# Fitting an antibody Fv to a loop-rich site on phosphoribosylanthranilate isomerase

A protein surface that mixes charged, polar and greasy side chains is awkward to bind. Every polar group buried gives up water and needs a partner in return, while the nonpolar patches call for a close fit. The site examined here, built mostly from loops, poses this problem on N-(5'-phosphoribosyl)anthranilate isomerase from Bacteroidota, an enzyme of tryptophan biosynthesis.

Target sequence: MAISLVKVCGMRIPHNIEELTQLPINYIGFIFYKKSKRFVSTLPLVEMPDTIKKVGVFVNSTIEDVKTEIAHGLQAVQLHGDESAAYCQSIKDTGVEVIKAFGIGSVMDWKQLEPYTTVVDYFLFDTSSAQYGGTGITFDWQILKEYPYDTPYFLSGGLDIDNIPTAQQITDPRLVGLDLNSRFEIEPGLKNINRIKEALKIIKR

Starting Fv: VH: EVQLVESGGGLVQPGGSLRLSCAASGFLFEEADFNWVRQAPGKGLEWVGFIEDEDEGETTEYSTSVKGRFTISRDNSKNTLYLQMNSLRAEDTAVYYCARTHELMPKGFWGQGTLVTVSS VL: DIQMTQSPSSLSASVGDRVTITCRASSSVLDVHWYQQKPGKAPKLLIYDTNRLKSGVPSRFSGSGSGTDYTLTISSLQPEDFATYYCQQDDGNLWTFGQGTKLEIK

Predicted structure:
Amino acid sequence: MAISLVKVCGMRIPHNIEELTQLPINYIGFIFYKKSKRFVSTLPLVEMPDTIKKVGVFVNSTIEDVKTEIAHGLQAVQLHGDESAAYCQSIKDTGVEVIKAFGIGSVMDWKQLEPYTTVVDYFLFDTSSAQYGGTGITFDWQILKEYPYDTPYFLSGGLDIDNIPTAQQITDPRLVGLDLNSRFEIEPGLKNINRIKEALKIIKR
Amino acid sequence: EVQLVESGGGLVQPGGSLRLSCAASGFLFEEADFNWVRQAPGKGLEWVGFIEDEDEGETTEYSTSVKGRFTISRDNSKNTLYLQMNSLRAEDTAVYYCARTHELMPKGFWGQGTLVTVSS
Amino acid sequence: DIQMTQSPSSLSASVGDRVTITCRASSSVLDVHWYQQKPGKAPKLLIYDTNRLKSGVPSRFSGSGSGTDYTLTISSLQPEDFATYYCQQDDGNLWTFGQGTKLEIK
């Protein structure tokens, strides 16, 4: 069983976050990129069980800005921009988990990941920019067979009730988690809790 | 790779109608926002309007110069964006571009444009 | 709506010159993007998010600024740089372009 972690990203609203913390998820993501429709200016104050980690998502922020938000109570940082491996090392030195995102498509230069393999805890492979081929979306994930490193990863981008069973058929032990966001919303930043419960039934059993 | 290809431009008389298409490939179309931008001959760039991605209800907004006459739509099953232009005027003569944006990917992509000429 | 005003409207310069084009927003914006356009061609993105070079753009191009005042600089003009340049903002999902700066060979 490869997939054991569930991350729900793009949370904004405190009561929505409170409902989410009652579910068997592992990560809650908050987006600190001002151009995002799911942007938060400050980390929402919500009590969480120790089993859930707060992830700050950043796109090309300064290291100082990221460290400021870490001090507000993050346990993990997701770097979704052009952040270098040296940048990732600086964030890792603060003691938080580091997630580095890369867009994947029908072609991927996996060699660009090599400098990151010693400085991140996870990769996140974002298929939002990918072109689906074959018989629709199910064969887009074949590119993951070419991934040549040991670092565990999350799969992100376009995940929905309809394709989660297909993602679970990926037998790669390095695929450790799924990142749920826009397909599980009522509106940007407001998650549909019942739809997330439905996804968890598929993932957990 | 990412491609945006506009089509449907041509010569049309004032008061007429025309529908432009923007065929897209190389990305998850339903997760992208799209903009139309136009450029009249010898003039600068003018924003026409946008349409949001599927999860945001495909909400649209238009510049005041076209509001009420132009309609942006999308067919996510065909990866195609549309601009329906009605009640055309001479000042609508322009090259029309479609452009894609994505929430966490700040780089924009533009098509090559299609020419619309509104003339008697 | 935010208005973007570019200065100068046109500029004559020689190969090797340093050129600066400015863009002023009517109210504070987060970032400005810069495009190059040659006659008969679509605009090409040069710089996004104020100071980030798009892949394949020569390092002689640079961007800077914050708030309402933004600048595109070409450190040593080349023959292929003679074009019209546009700034753009995209705050609040509404796009606004500057009126353009035409850069001509002297």
């Amino acid at each position: 069983m490869a997939i054991s972690l569930v991350k729900v990203c793009g949370m904004r609203i405190p009561h929505n976050i409170e409902e989410l913390t009652q579910l068997p998820i592992n990560y809650i993501g908050f987006i600190f990129y001002k151009k995002s429709k799911r942007f938060v200016s400050t980390l929402p104050l919500v009590e969480m069980p120790d089993t859930i980690k707060k992830v700050g998502v950043f796109v090309n922020s300064t290291i100082e800005d990221v460290k400021t938000e870490i001090a507000h109570g993050l346990q993990a940082v997701q770097l979704h921009g052009d952040e270098s491996a040296a940048y990732c090392q600086s964030i890792k030195d603060t003691g938080v988990e580091v997630i580095k995102a890369f867009g994947i498509g029908s072609v991927m230069d996996w060699k660009q990941l090599e400098p990151y393999t010693t400085v991140v805890d996870y990769f996140l492979f974002d298929t939002s920019s990918a072109q689906y081929g074959g018989t629709g979306i199910t064969f887009d994930w074949q590119i993951l067979k070419e991934y040549p490193y040991d670092t565990p990863y999350f799969l992100s981008g376009g995940l929905d009730i309809d394709n989660i069973p297909t993602a679970q058929q990926i037998t790669d032990p390095r695929l450790v988690g799924l990142d749920l966001n826009s397909r599980f919303e009522i509106e940007p930043g407001l998650k549909n809790i019942n739809r997330i419960k439905e996804a968890l039934k598929i993932i957990k059993r | 790779e990412v491609q945006l290809v506009e089509s449907g431009g041509g010569l049309v008389q004032p008061g007429g109608s025309l529908r432009l298409s923007c065929a897209a490939s190389g990305f998850l179309f339903e997760e992208a926002d799209f903009n139309w931008v136009r450029q009249a001959p010898g003039k600068g760039l003018e924003w026409v309007g946008f349409i949001e991605d599927e999860d945001e209800g495909e909400t649209t907004e238009y510049s005041t110069s076209v509001k009420g006459r132009f309609t942006i739509s999308r067919d996510n099953s065909k990866n195609t964006l549309y601009l329906q232009m009605n009640s055309l005027r001479a000042e609508d003569t322009a090259v029309y571009y479609c452009a894609r944006t994505h929430e966490l990917m700040p780089k924009g992509f533009w098509g090559q444009g299609t020419l619309v000429t509104v003339s008697s | 709506d935010i208005q973007m005003t570019q200065s100068p409207s046109s500029l004559s310069a020689s190969v090797g010159d340093r050129v600066t084009i400015t863009c002023r927003a009517s109210s504070s914006v987060l970032d400005v993007h810069w495009y190059q356009q040659k006659p008969g061609k679509a605009p090409k993105l040069l710089i996004y998010d104020t100071n980030r070079l798009k892949s394949g753009v020569p390092s002689r191009f640079s961007g800077s600024g914050s708030g309402t005042d933004y600048t595109l600089t070409i450190s040593s003009l080349q023959p292929e740089d003679f074009a019209t340049y546009y700034c753009q903002q995209d705050d609040g999902n509404l796009w606004t372009f500057g009126q353009g700066t035409k850069l001509e060979i002297k």

All structures and effects on binding are a computational model's best guesses, and none has been measured. Numbering runs sequentially along each chain instead of following an antibody scheme. Binder residues are marked heavy or light, and all others belong to the target. Each variant is made from, and compared with, the best design so far, called the working design.

## Heavy E31S

In the heavy E31S variant, predicted recognition of the target is intact. In CDR-H1, the glutamate hydrogen-bonds to S128 and the backbone of G158, whereas the shorter serine only rests against S128. The Fv shifts, losing the salt bridges from heavy E30 to R183 and heavy D33 to K37, but picking up contacts with G133 and G134. These changes may roughly cancel, and the working design keeps its glutamate.

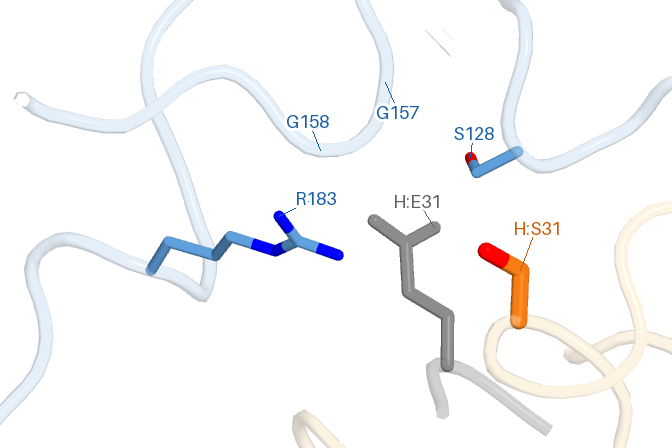
Heavy E31S near S128, G157, G158 and R183, with the old side chain gray, the new one orange and target residues blue. Here and below, any dashes link polar atoms that lie close in one sampled model; a bond that most other predictions lack is treated as absent in the text.

## Heavy E56Y and light L30W

The variant with heavy E56Y and light L30W is predicted to bind less avidly than the working design. Heavy E56, in CDR-H2, lies against K37 and P188 and pairs with R38, while light L30, in CDR-L1, grazes K34. The variant cannot be placed reliably, so its contacts are unknown. Lost charge or added bulk could be responsible, and neither mutation is kept.

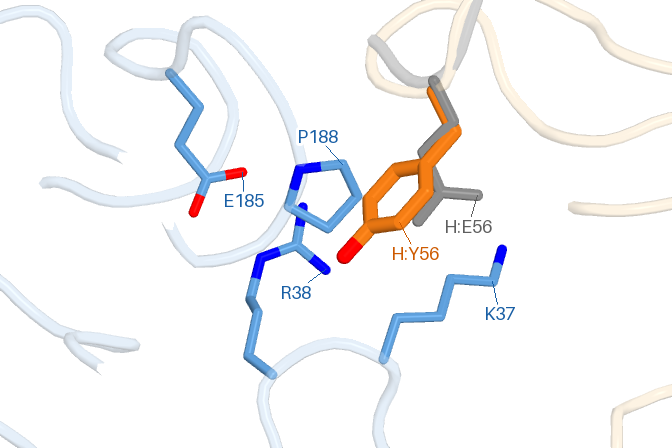
Heavy E56Y laid onto the earlier design's pose, beside K37, R38, E185 and P188.

## Heavy D55T and heavy L104V

With heavy D55T and heavy L104V, computed affinity decreases. The CDR-H2 aspartate hydrogen-bonds to S182 and forms a salt bridge with R183, and the CDR-H3 leucine nestles against Y33, V59 and H80. No dependable pose emerges for the variant. Valine may be too short for that patch, but its effect cannot be separated from the threonine's. Both are discarded.

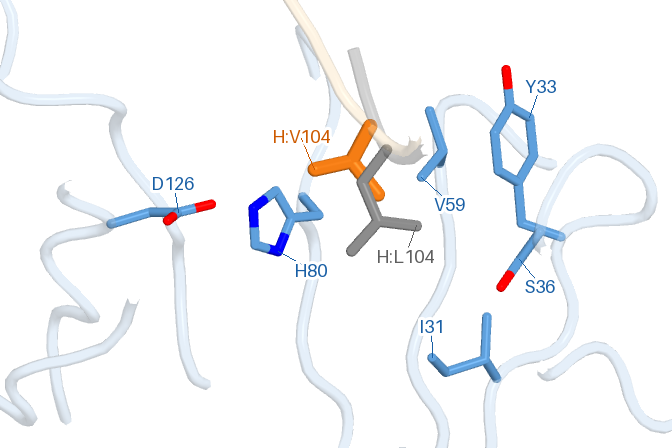
Heavy L104V among I31, Y33, S36, V59, H80 and D126.

## Light D49Y

If light D49Y is made, binding is expected to be poorer. This CDR-L2 aspartate forms a salt bridge with K35, and with tyrosine in its place the model finds no convincing binding mode. The mutation is made alone, which suggests that a small acid suits this lysine better than a large neutral ring. The aspartate stays.

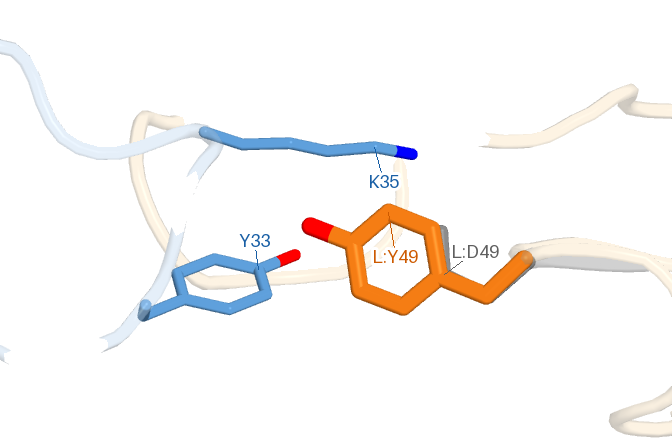
Light D49Y laid onto the earlier design's pose, next to Y33 and K35.

## Heavy D33N and light R52G

After heavy D33N and light R52G, the modelled interface is plausibly less stable. Heavy D33, in CDR-H1, pairs with K37, and light R52, in CDR-L2, leans on N60 and hydrogen-bonds to its backbone. Asparagine removes the charge from the former and glycine removes the whole side chain from the latter. The variant's placement is uncertain and either loss could matter, so both mutations are dropped.

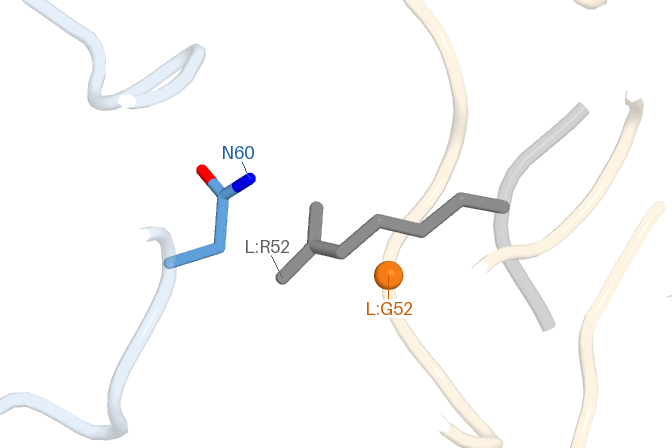
Light R52G beside N60.

## Heavy D55L and heavy H102K

In the variant with heavy D55L and heavy H102K, predicted recognition is better. The CDR-H2 leucine gives up the aspartate's bonds to S182 and R183 and settles against E185, E187 and P188. A nonpolar side chain plausibly suits the proline ring and the glutamates' carbon stems, and it removes a negative charge from an acidic neighborhood.

In CDR-H3, lysine touches S128 as histidine did. Heavy E31 also trades its hydrogen bonds with S128 and G158 for one with S182. The credit cannot be divided, and both mutations enter the working design.

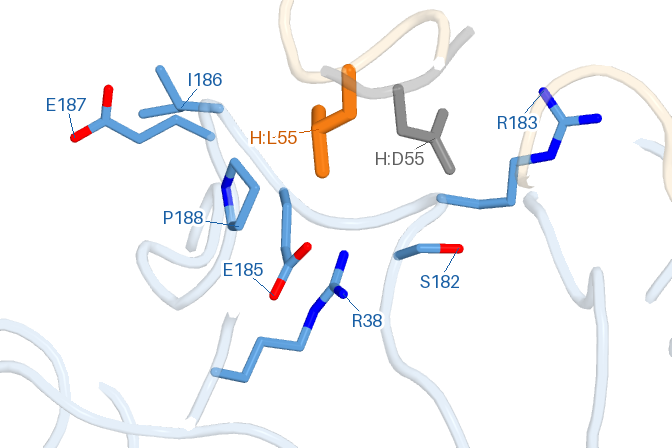
Heavy D55L near S182, R183, E185, E187 and P188.

## Heavy E103D and light R52N

The variant with heavy E103D and light R52N is predicted to bind more avidly than the working design. The CDR-H3 aspartate preserves the glutamate's hydrogen bonds to S36 and the K37 backbone, along with its salt bridge to R38. Neighboring heavy L104 now reaches I31, perhaps because the shorter acid draws the loop closer. Light N52 loses the backbone hydrogen bond to N60 but still rests against that residue, so arginine is dispensable here. Both mutations are carried forward.

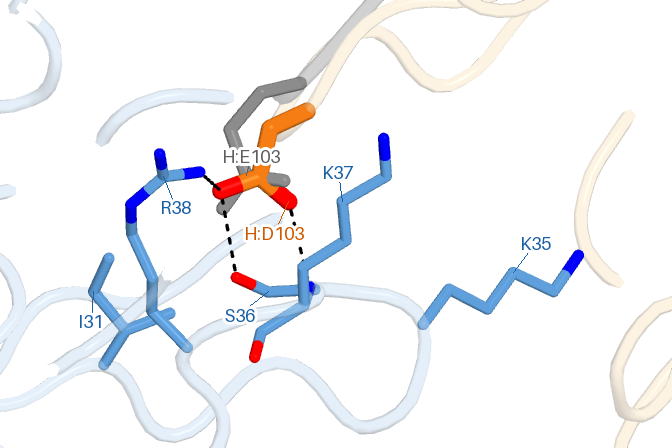
Heavy E103D with I31, K35, S36, K37 and R38.

## Heavy E30D and heavy E52S

With heavy E30D and heavy E52S, computed affinity increases. The shorter acid in CDR-H1 retains the salt bridge to R183, and heavy position 52, in CDR-H2, has no lasting target contact as either glutamate or serine. The contacts do not explain the gain. Both mutations join the working design.

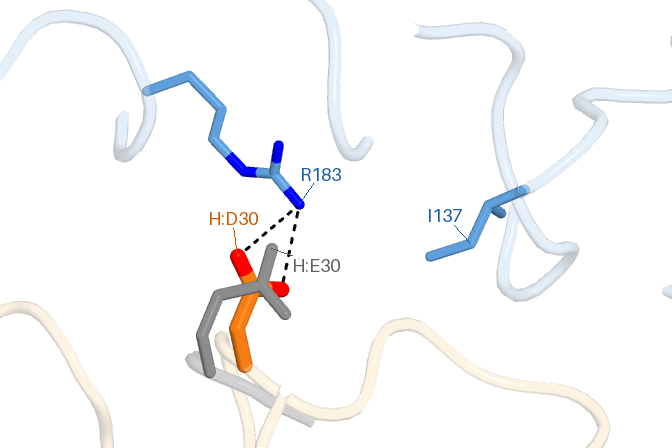
Heavy E30D near I137 and R183.

## Heavy D103L and light Y48H

If heavy D103L and light Y48H are made, binding is expected to be far poorer. Leucine can supply none of the CDR-H3 aspartate's polar bonds to S36, K37 and R38. Light Y48, a framework residue, hydrogen-bonds to N60 and D82 in the working design, and the shorter histidine may not reach them. The variant has no trustworthy pose, and either mutation could account for the drop. Neither is retained.

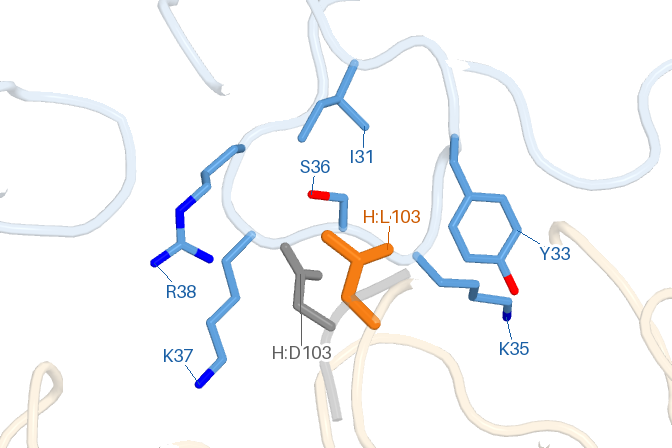
Heavy D103L beside Y33, K35, S36, K37 and R38.

## Light D31T and light D49F

After light D31T and light D49F, the modelled interface is plausibly much less stable. Light position 31, in CDR-L1, only brushes K35 before and after. Light D49 by now hydrogen-bonds to Y33 as well as pairing with K35, and phenylalanine lies against both but makes neither bond. Together with light D49Y, this suggests that aromatic contact is a poor substitute for the carboxylate, although the threonine may contribute. Both mutations are set aside.

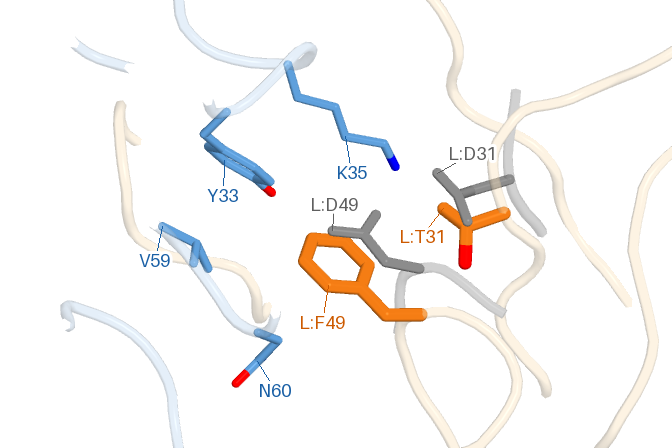
Light D49F and light D31T near Y33, K35, V59 and N60.

## Heavy F27W, heavy L104T and light N52Q

In the variant with heavy F27W, heavy L104T and light N52Q, predicted recognition is poorer. In CDR-H1, where phenylalanine skims S128, tryptophan hydrogen-bonds to T127 and spreads across T138, F139 and G158. Light Q52 adds a hydrogen bond to N60. However, heavy T104 makes only faint contacts where leucine fits against I31, Y33 and H80.

The Fv also shifts, breaking hydrogen bonds from heavy E1 to S106 and light Y48 to N60. Weaker packing at heavy 104 would fit the earlier valine result, though neither variant isolates it. The working design is unchanged.

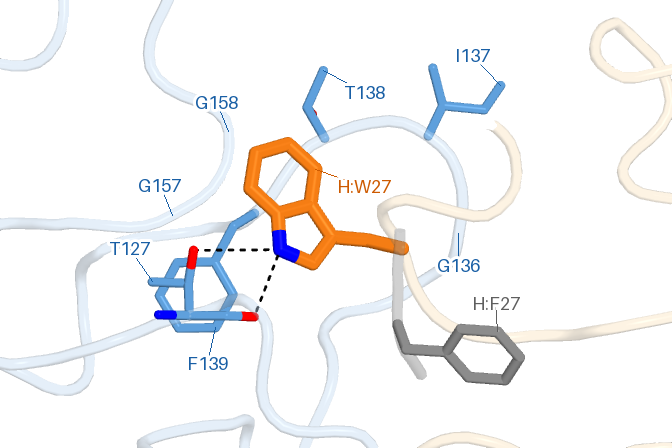
Heavy F27W among T127, T138, F139 and G158.

## Light D31S

The light D31S variant is predicted to bind more avidly than the working design. Serine hydrogen-bonds to K35, which the CDR-L1 aspartate only grazed, and heavy P106 gains contact with V59. A well-placed hydroxyl seems to be worth more here than a loosely engaged charge. Threonine made no such bond, possibly because of its extra methyl group or the accompanying light D49F. The serine is kept.

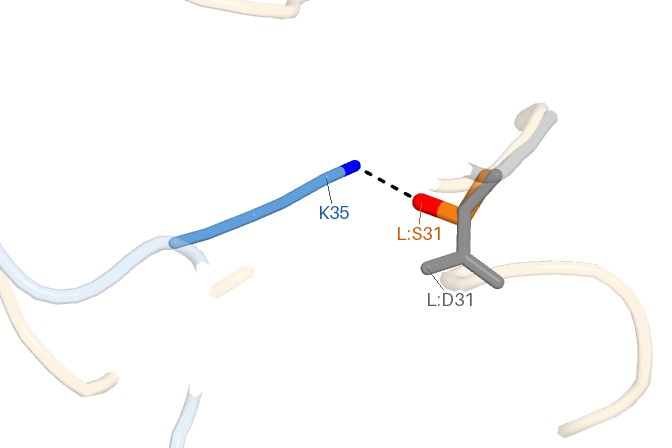
Light D31S next to K35.

## Heavy G108P, light V29L and light G92T

With heavy G108P, light V29L and light G92T, computed affinity increases. These positions, in CDR-H3, CDR-L1 and CDR-L3 respectively, make no persistent target contact before or after. Nearby, light D91 gains a salt bridge to K35. Replacing glycines can stiffen loops and may help present that acid, but no single mutation can be credited. All are carried forward.

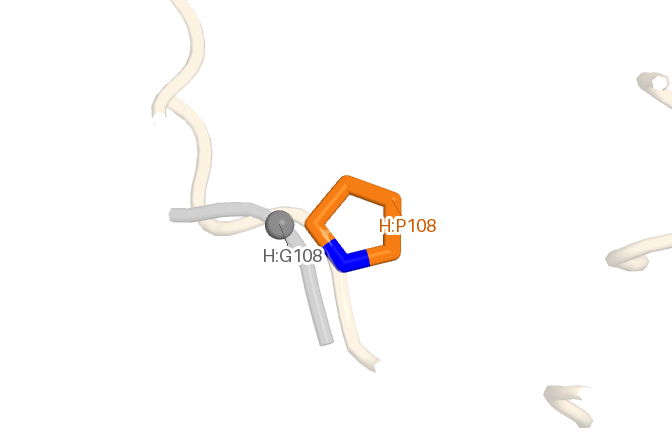
Heavy G108P, with no target residue close enough to be drawn.

## Heavy D30N

If heavy D30N is made, binding is expected to be comparable. The CDR-H1 salt bridge to R183 fades to a glancing contact at little apparent cost, perhaps because heavy E31 can also serve this arginine. The working design keeps the aspartate.

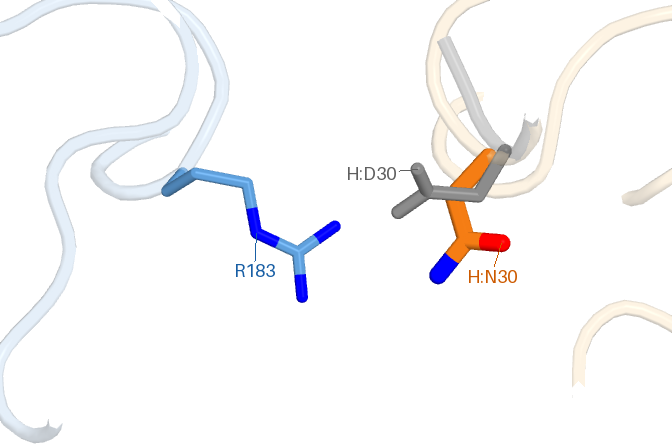
Heavy D30N beside R183.

## The resulting design

The best design overall carries heavy E30D, E52S, D55L, H102K, E103D and G108P, with light V29L, D31S, R52N and G92T. It is predicted to bind far better than the starting Fv, and its interface is modelled with confidence.

Final Fv: VH: EVQLVESGGGLVQPGGSLRLSCAASGFLFDEADFNWVRQAPGKGLEWVGFISDELEGETTEYSTSVKGRFTISRDNSKNTLYLQMNSLRAEDTAVYYCARTKDLMPKPFWGQGTLVTVSS VL: DIQMTQSPSSLSASVGDRVTITCRASSSLLSVHWYQQKPGKAPKLLIYDTNNLKSGVPSRFSGSGSGTDYTLTISSLQPEDFATYYCQQDDTNLWTFGQGTKLEIK

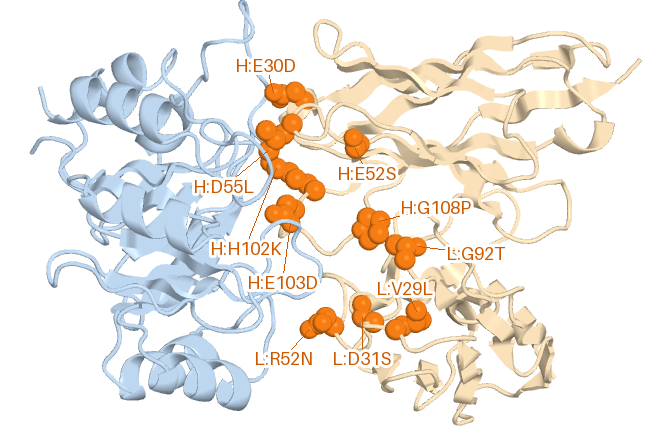
The whole final complex, with the target pale blue, the binder pale orange and side chains that differ from the start shown as orange spheres.

## What this target wants from a binder

The predictions favor acids and small polar groups around the basic loop from K34 to R38. K35 is met by light D49, D90 and D91 and the hydroxyl of light S31. K37 pairs with heavy D33, D53 and E56, while heavy D103 engages S36, the K37 backbone and R38. Heavy D30 and E31 meet R183, although the charge at heavy 30 appears optional.

The favored nonpolar contacts are leucine at heavy 104 against I31, Y33 and H80, and leucine at heavy 55 against E185, E187 and P188. Light Y48 supplies hydrogen bonds to N60 and D82, with light N52 resting on N60 and heavy K107 pairing with D82. Loop positions that never touch the target also merit attention.

The clearest thing to avoid is an aromatic ring in place of light D49. The predictions also disfavor short branched residues at heavy 104, removing the charge at heavy 33, 56 or 103, and replacing light Y48 with histidine, though each of these was tried only alongside other mutations.